Mutating a minibinder against a heat-inducible protein

The target is the heat-inducible protein of Candidatus Ornithobacterium hominis.

Target sequence: MKKSLLYISLSVFMLSCSPMPMKKKVNVDDLYGTWFLQNDNQAELGFEKQKLHLTFSQEDNENKVSGFAGCNNFFGVFNSHQNNLKITQLGLTRMACPELDVEQDYIELLDKVNRFERSGENLYLYQDNLLLLHYKK

Starting binder sequence: QDAYVYEGKIYLNIFIPLSETKNVQIQTFIDKEEKNYKLIVITVGPKFDIKEIETDDLEEIKKEFKKAVEEYGIDFKEYEKYFN

Predicted complex (target, then binder):
């Protein structure tokens, strides 16, 4: 009776040694949401009046991006696999605005993005190893 | 915050968060000198949609803007000054 209890205790101890958790793969779920461009990044673009932002979303199994580019809003689609990110089919609303240069520069950066990293509430968009854009929630 | 004025032109941009991935953006352009008025309503989720109205009638753009913001519980009185 006492030896059987020791075997049960050893079995419980072995069950308490959980296997190492599987590494979490990076995927599109890390992108979904609304992200606001950081102030130093906006100053780098020459725009500090209103926060630039974007939203990654999914509608009818299509991945969509939309946001504010300084005066016009923009919209497009994206593809993502692991840390790869490609934004395509970018369109804008057509308001006549004094900030068109900033808007054009921002849209050109989005078009160059090919990779992302997320760290908590931070989203980093890259062209290869070059950081282009830094957002927070 | 929602508005800025440049050379007598008024730009309104209202961001209405509905959820983490759903929002509405209401843009309005008012140029009284040229009588050029635009309203753009962008809906993100559950379906992406863009409604655009361009007119030379200030009362028309005022009515359409009022309808757009009040659909989401925003009081038109906050913006009334831009339409008079």
């Amino acid at each position: 009776m006492k030896k059987s209890l020791l075997y049960i205790s050893l079995s419980v101890f072995m069950l308490s040694c959980s296997p190492m958790p599987m590494k979490k793969k990076v995927n599109v779920d890390d992108l979904y949401g609304t992200w606001f461009l950081q102030n130093d990044n906006q100053a780098e673009l020459g725009f500090e009046k209103q926060k630039l932002h974007l939203t990654f979303s999914q509608e009818d199994n299509e991945n969509k991006v939309s946001g504010f580019a300084g005066c016009n809003n923009f919209f497009g689609v994206f593809n993502s696999h692991q840390n790869n990110l490609k934004i395509t089919q970018l369109g804008l609303t057509r308001m006549a605005c004094p900030e068109l240069d900033v808007e054009q520069d921002y849209i050109e950066l989005l078009d160059k993005v090919n990779r992302f990293e997320r760290s908590g509430e931070n989203l980093y968009l890259y062209q290869d190893n070059l950081l282009l854009l830094h957002y927070k929630k | 915050q929602d508005a800025y004025v440049y050379e007598g032109k008024i730009y309104l941009n209202i961001f209405i968060p509905l959820s983490e991935t759903k929002n509405v953006q209401i843009q309005t352009f008012i140029d009284k000198e040229e009588k050029n008025y635009k309203l753009i309503v962008i809906t993100v989720g559950p379906k992406f949609d863009i409604k655009e109205i361009e007119t030379d009638d200030l009362e028309e753009i005022k009515k359409e803007f009022k309808k757009a913001v009040e659909e989401y519980g925003i009081d038109f009185k906050e913006y009334e000054k831009y339409f008079n």

All structures and binding outcomes here come from computation, and none is measured.

Trial 1 makes T21->M in the starting design, our first template, and predicted binding is about unchanged. This loop threonine rests against target Y32. Methionine keeps that contact and also reaches target S57, while a backbone hydrogen bond from binder E20 to target T34 is lost and contacts with target E59 rearrange. Gains and losses may cancel, and the template stays.

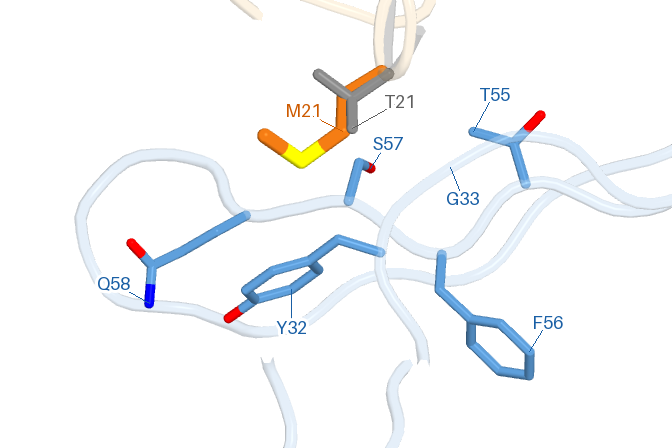
T21->M near target Y32 and S57, with the old side chain gray, the new one orange and target residues blue. Here and below, any dashes link polar atoms that lie close in one sampled model; the text follows the consensus of the predictions, so the two can differ.

Trial 2, F48->I, underperforms in silico. In strand 5, either residue lies against target K64 and F75 and bonds through its backbone to target E59. The partners are the same, so they do not explain the decline, though a flat ring may cover this patch better than a smaller, branched side chain. Binder F48 stays.

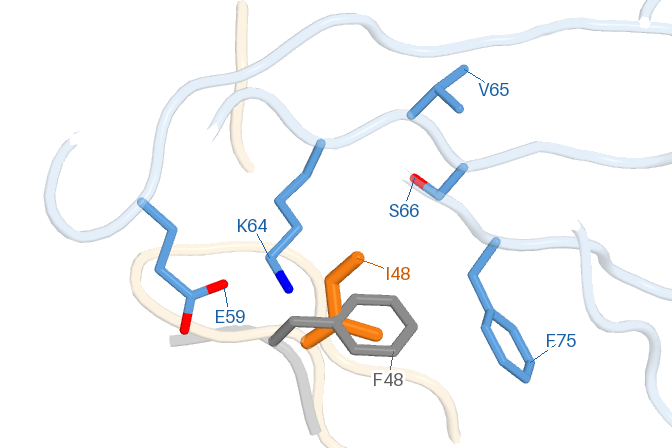
F48->I beside target E59, K64 and F75.

Trial 3 combines N13->P + E20->I, and predicted binding is far weaker. The model cannot place the variant reliably. In the template, N13 on strand 2 touches target F68, and loop residue E20 has backbone hydrogen bonds to target T34 and a salt bridge to target K137. Proline could disrupt the strand, and isoleucine cannot form the salt bridge. Either could be responsible, and both are discarded.

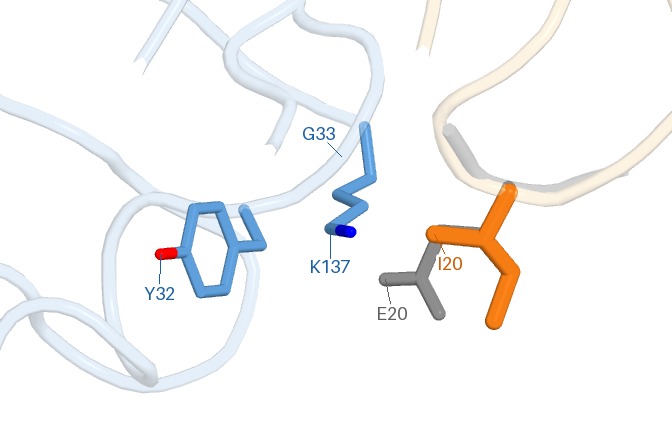
E20->I near target Y32, G33 and K137, with the variant laid onto the template's pose.

Trial 4, Q25->N, is predicted to be helpful. This strand 3 residue sits against target N73 before and after shortening by a methylene group. Elsewhere, binder K47 gains contact with target E59, binder G45 loses its backbone bond to that residue, and binder Y4 lets go of target E99. The shorter amide may fit more comfortably, but the contacts give no clear reason. This variant becomes the template.

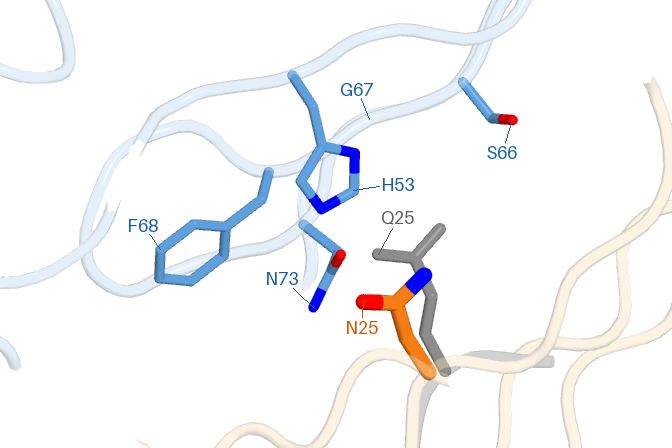
Q25->N among target H53, F68 and N73.

Trial 5 tests N23->H + N25->Y, and by the model the result is much less likely to bind. On strand 3, binder N23 hydrogen-bonds to target T55, whereas histidine leans on T55 and bonds to target S66. Tyrosine at 25 keeps the contact with target N73, adds target G67 and H53, and hydrogen-bonds to the latter. Despite the extra contacts, one or both rings may crowd a region suited to small amides. The template keeps both asparagines.

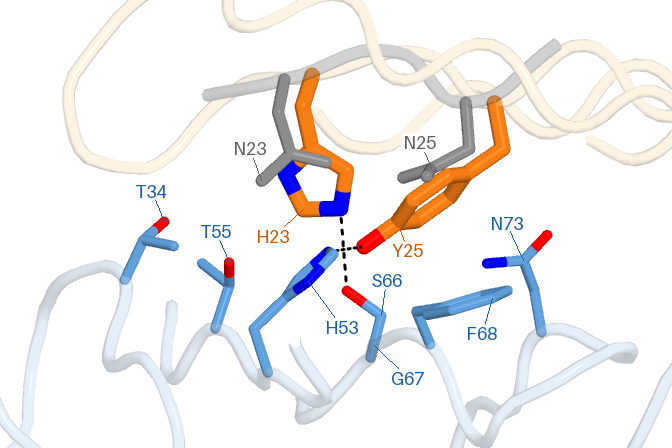
N23->H + N25->Y facing target H53, T55, S66 and N73.

Trial 6, Y11->L + F48->W, gives weaker predicted binding. Binder Y11 on strand 2 lies against target C71, A96, C97 and P98 and hydrogen-bonds to the A96 backbone. Leucine has no hydroxyl for that bond and touches target F47, C71 and M95. Tryptophan at 48 extends from target F75 across K64, V65 and S66, but loses the backbone bond to target E59. The effects cannot be separated, and neither mutation is kept.

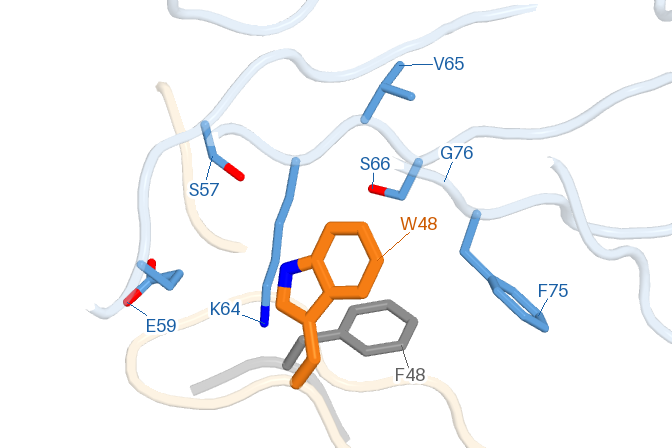
F48->W over target K64, V65, S66 and F75.

Trial 7, D2->K + Q27->N, is predicted to be very harmful. No dependable bound arrangement emerges. Binder D2, in a loop, only grazes target Q50. Binder Q27 on strand 3 is much more involved, hydrogen-bonding to target N73, T93 and the C71 backbone and lying against target M95. Asparagine may be too short for this network, though the charge reversal could contribute. The pair is dropped.

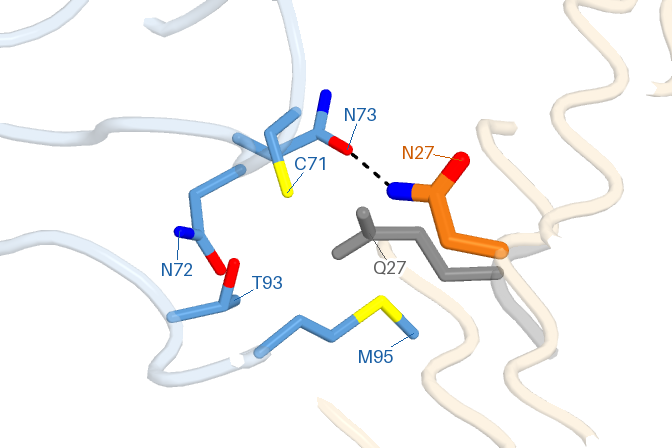
Q27->N near target C71, N73, T93 and M95.

Trial 8 makes Q27->E, which is predicted to be harmless. Glutamate retains the hydrogen bonds to target N73 and T93 and the contact with M95, and bonds to the target backbone at N73 instead of C71. It has the same length as glutamine, which suggests that reach matters more than neutrality here. With no clear gain, the template keeps Q27.

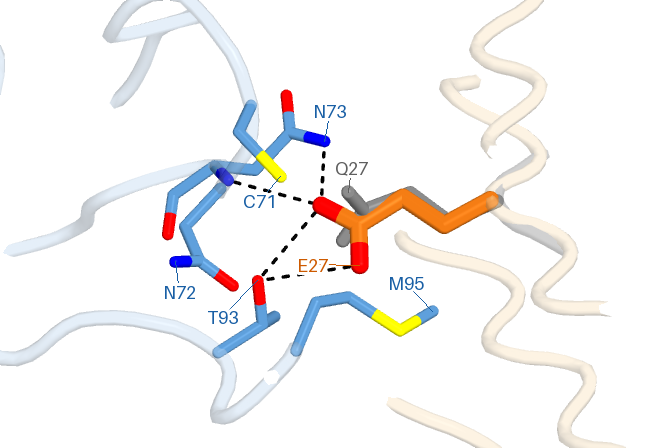
Q27->E near target C71, N73, T93 and M95.

Trial 9, P46->T + I50->W, underperforms the template in silico. At loop position 46, proline and threonine alike hardly reach target E59. On strand 5, tryptophan keeps isoleucine's contact with target F75 and adds target T93. The large ring may fit awkwardly, or threonine may alter the loop, but the contacts do not settle the cause. Neither is carried forward.

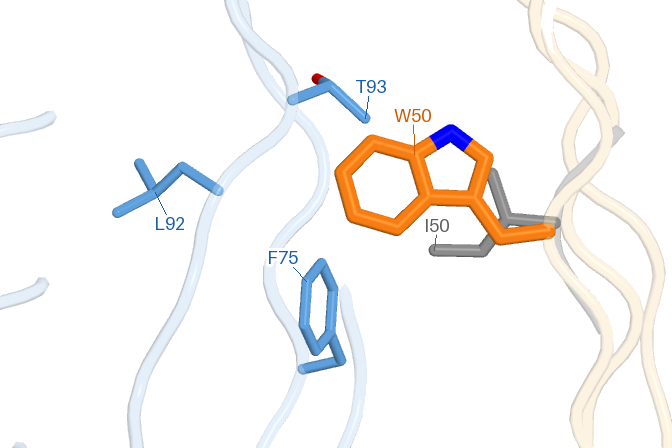
I50->W beside target F75, L92 and T93.

Trial 10 introduces E20->R, and predicted binding weakens. The backbone hydrogen bonds to target T34 survive, and arginine adds contact and a hydrogen bond with target Y32. However, the salt bridge to target K137 is replaced by a positive charge close to target K137 and R118. Repulsion plausibly outweighs the new contacts, and binder E20 stays.

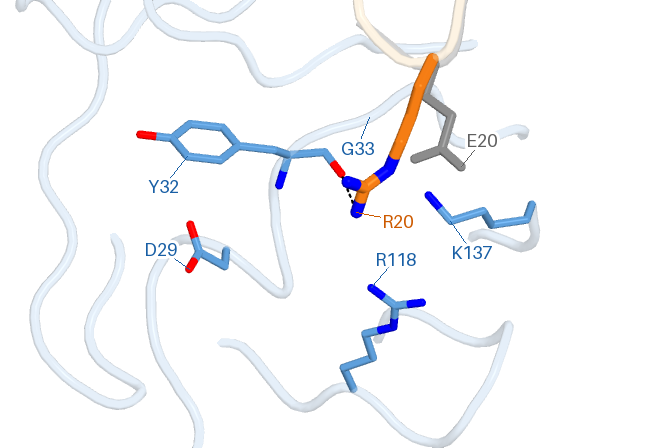
E20->R near target Y32, R118 and K137.

Trial 11, Y4->F, performs about like the template in silico. This strand 1 tyrosine touches target P98, and phenylalanine does too while adding target G46 and F47. The hydroxyl has no hydrogen bond to the target in this template, which may be why it is dispensable. The mutation is not adopted.

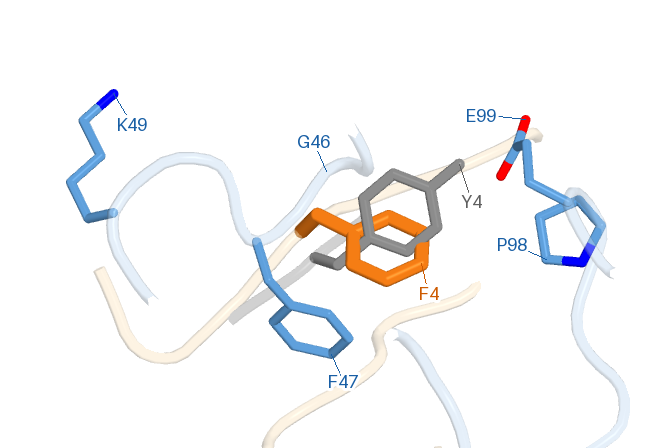
Y4->F beside target G46, F47 and P98.

Trial 12 tries D2->W, with no real change in predicted binding. Where aspartate only brushes target Q50, tryptophan settles against target Q50, F68 and C71. There appears to be room for a large ring near the binder's N terminus, but little reward for filling it. The template is unchanged.

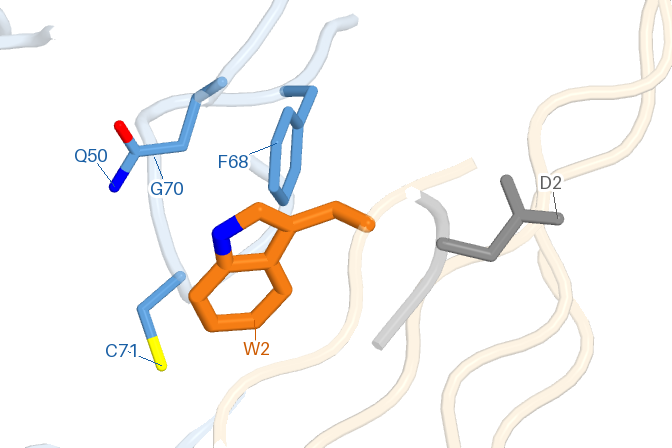
D2->W near target Q50, F68 and C71.

Trial 13, N25->Q + Q27->N, leaves the design far less likely to bind, by the model. In the template both positions touch target N73, and Q27 holds its hydrogen-bond network, but the variant's placement is too uncertain to read contacts from. Restoring Q25 undoes the gain of trial 4 and probably accounts for part of the loss. Since trial 7 shares both Q27->N and the uncertain placement, shortening residue 27 is the likelier main cause. Both mutations are discarded.

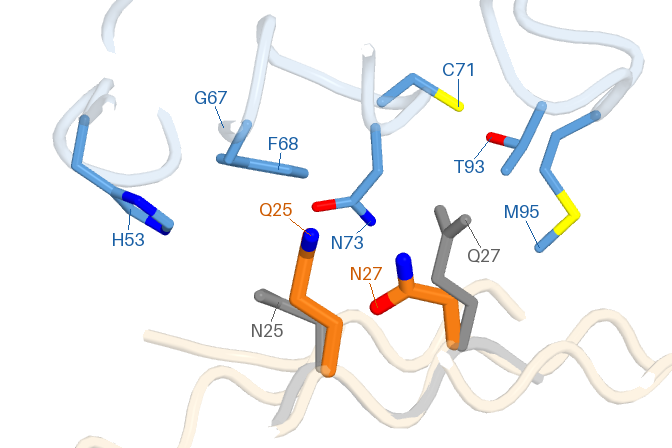
N25->Q + Q27->N near target H53, C71, N73 and T93, with the variant laid onto the template's pose.

Trial 14, I42->F + P46->K, outperforms the template by a wide margin in silico. On strand 4, isoleucine touches target N73 and T93, whereas phenylalanine spans target S66, N73 and F75. In the loop, proline scarcely meets target E59, while lysine lies against it and makes a backbone hydrogen bond to target K64. The ring may cover the target's sheet more fully, and lysine may free the backbone while bringing positive charge near an acid. Elsewhere, binder Y4 regains target E99, binder Y11 loses target A96, and binder N13 loses a hydrogen bond to target N73. The gain belongs to the pair, and both enter the template.

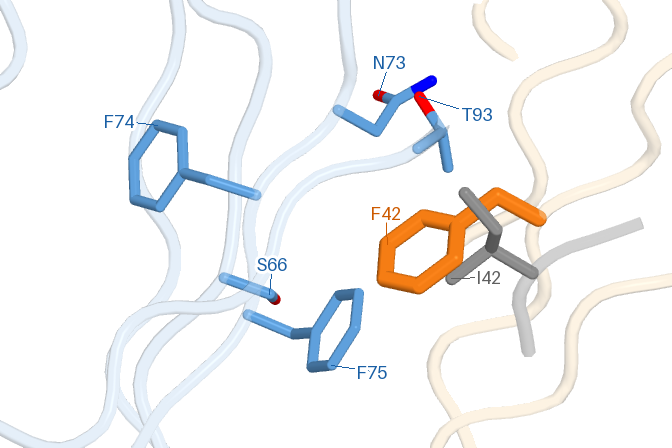
I42->F against target S66, N73, F75 and T93.

Trial 15 makes Y11->A + G45->A, and predicted binding falls sharply. Binder Y11 rests on target C97 and P98, whereas alanine there has no lasting contact. Loop residue 45 only skims target E59 in either form. Losing the tyrosine ring is a plausible cause, consistent with trial 6, but the loop may also need glycine's flexibility. Neither mutation is kept.

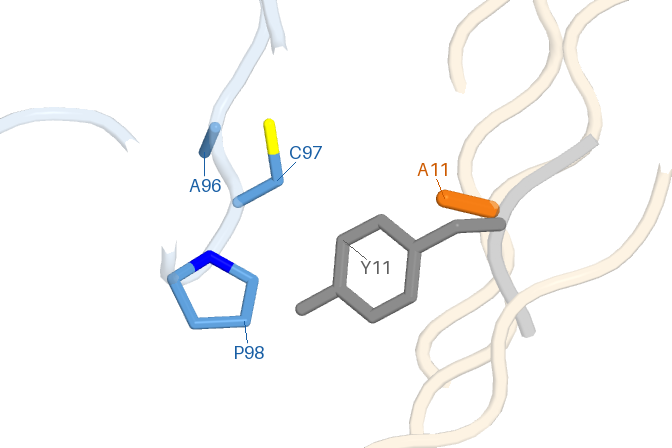
Y11->A opposite target A96, C97 and P98.

Trial 16, Y4->I, is predicted to be neutral. Tyrosine now touches target K49, P98 and E99 and hydrogen-bonds to E99. Isoleucine trades these for target Q50, while binder Q27 regains a hydrogen bond to target T93. Together with trial 11, this suggests that position 4 is tolerant despite its contacts. The template retains Y4.

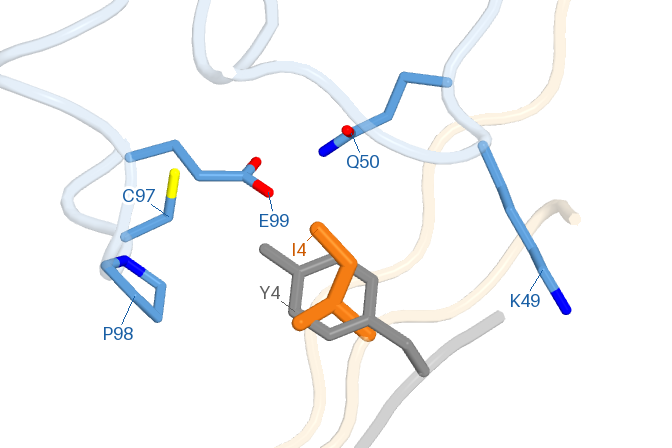
Y4->I among target K49, Q50, P98 and E99.

Trial 17, F42->T, is predicted to be severely harmful. The ring's coverage of target S66, N73 and F75 gives way to glancing contact with target N73 and T93. Binder K46 and F48 also lose their interactions with target K64, and binder N25 loses a hydrogen bond to target H53. This single mutation shows that F42 matters in the model, perhaps partly by seating its neighbours, though it does not reveal what K46 adds. F42 stays.

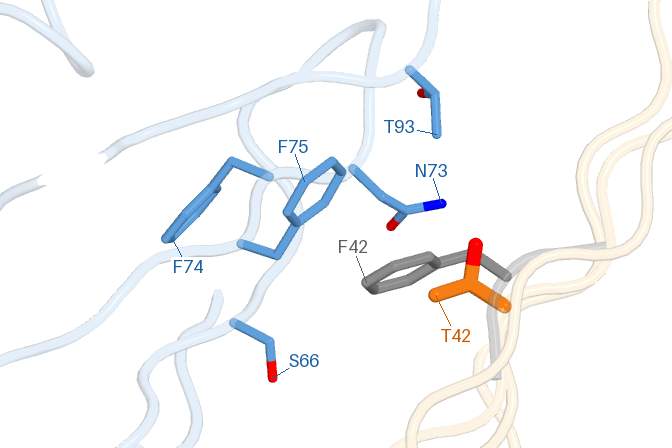
F42->T near target S66, N73, F75 and T93.

The best design is the template from trial 14, carrying Q25->N + I42->F + P46->K. Its predicted binding is far stronger than that of the starting design, and its interface is modelled with confidence.

Final binder sequence: QDAYVYEGKIYLNIFIPLSETKNVNIQTFIDKEEKNYKLIVFTVGKKFDIKEIETDDLEEIKKEFKKAVEEYGIDFKEYEKYFN

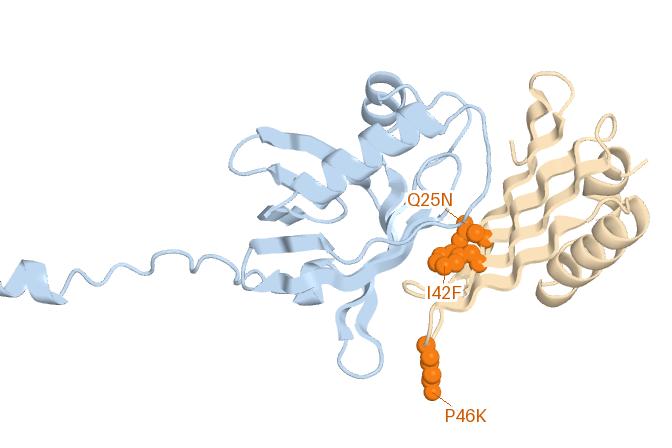
The final complex, with the target pale blue, the binder pale orange and the side chains changed by Q25->N + I42->F + P46->K as orange spheres.

Against this target, the predictions favor aromatic cover of the sheet around target S66, N73 and F75. Phenylalanine at binder 42 has the clearest support, and phenylalanine at 48 is preferred to isoleucine. Binder K46, beside target E59 and K64, and binder Y11, on target C97 and P98, also belong to the favored pattern, although their evidence comes from paired mutations.

Among the polar positions, the predictions favor asparagine at binder 25, the reach of glutamine or glutamate at 27 for target N73 and T93, and an acid at 20 facing target K137. They argue against positive charge at 20, a small residue such as threonine at 42 and, very probably, a shorter side chain at 27. Paired trials also advise caution with proline in strand 2, rings at 23 and 25, and tryptophan at 48 or 50. Binder positions 2, 4 and 21 accept the single mutations tried without benefit, so extra contact alone is not expected to strengthen binding.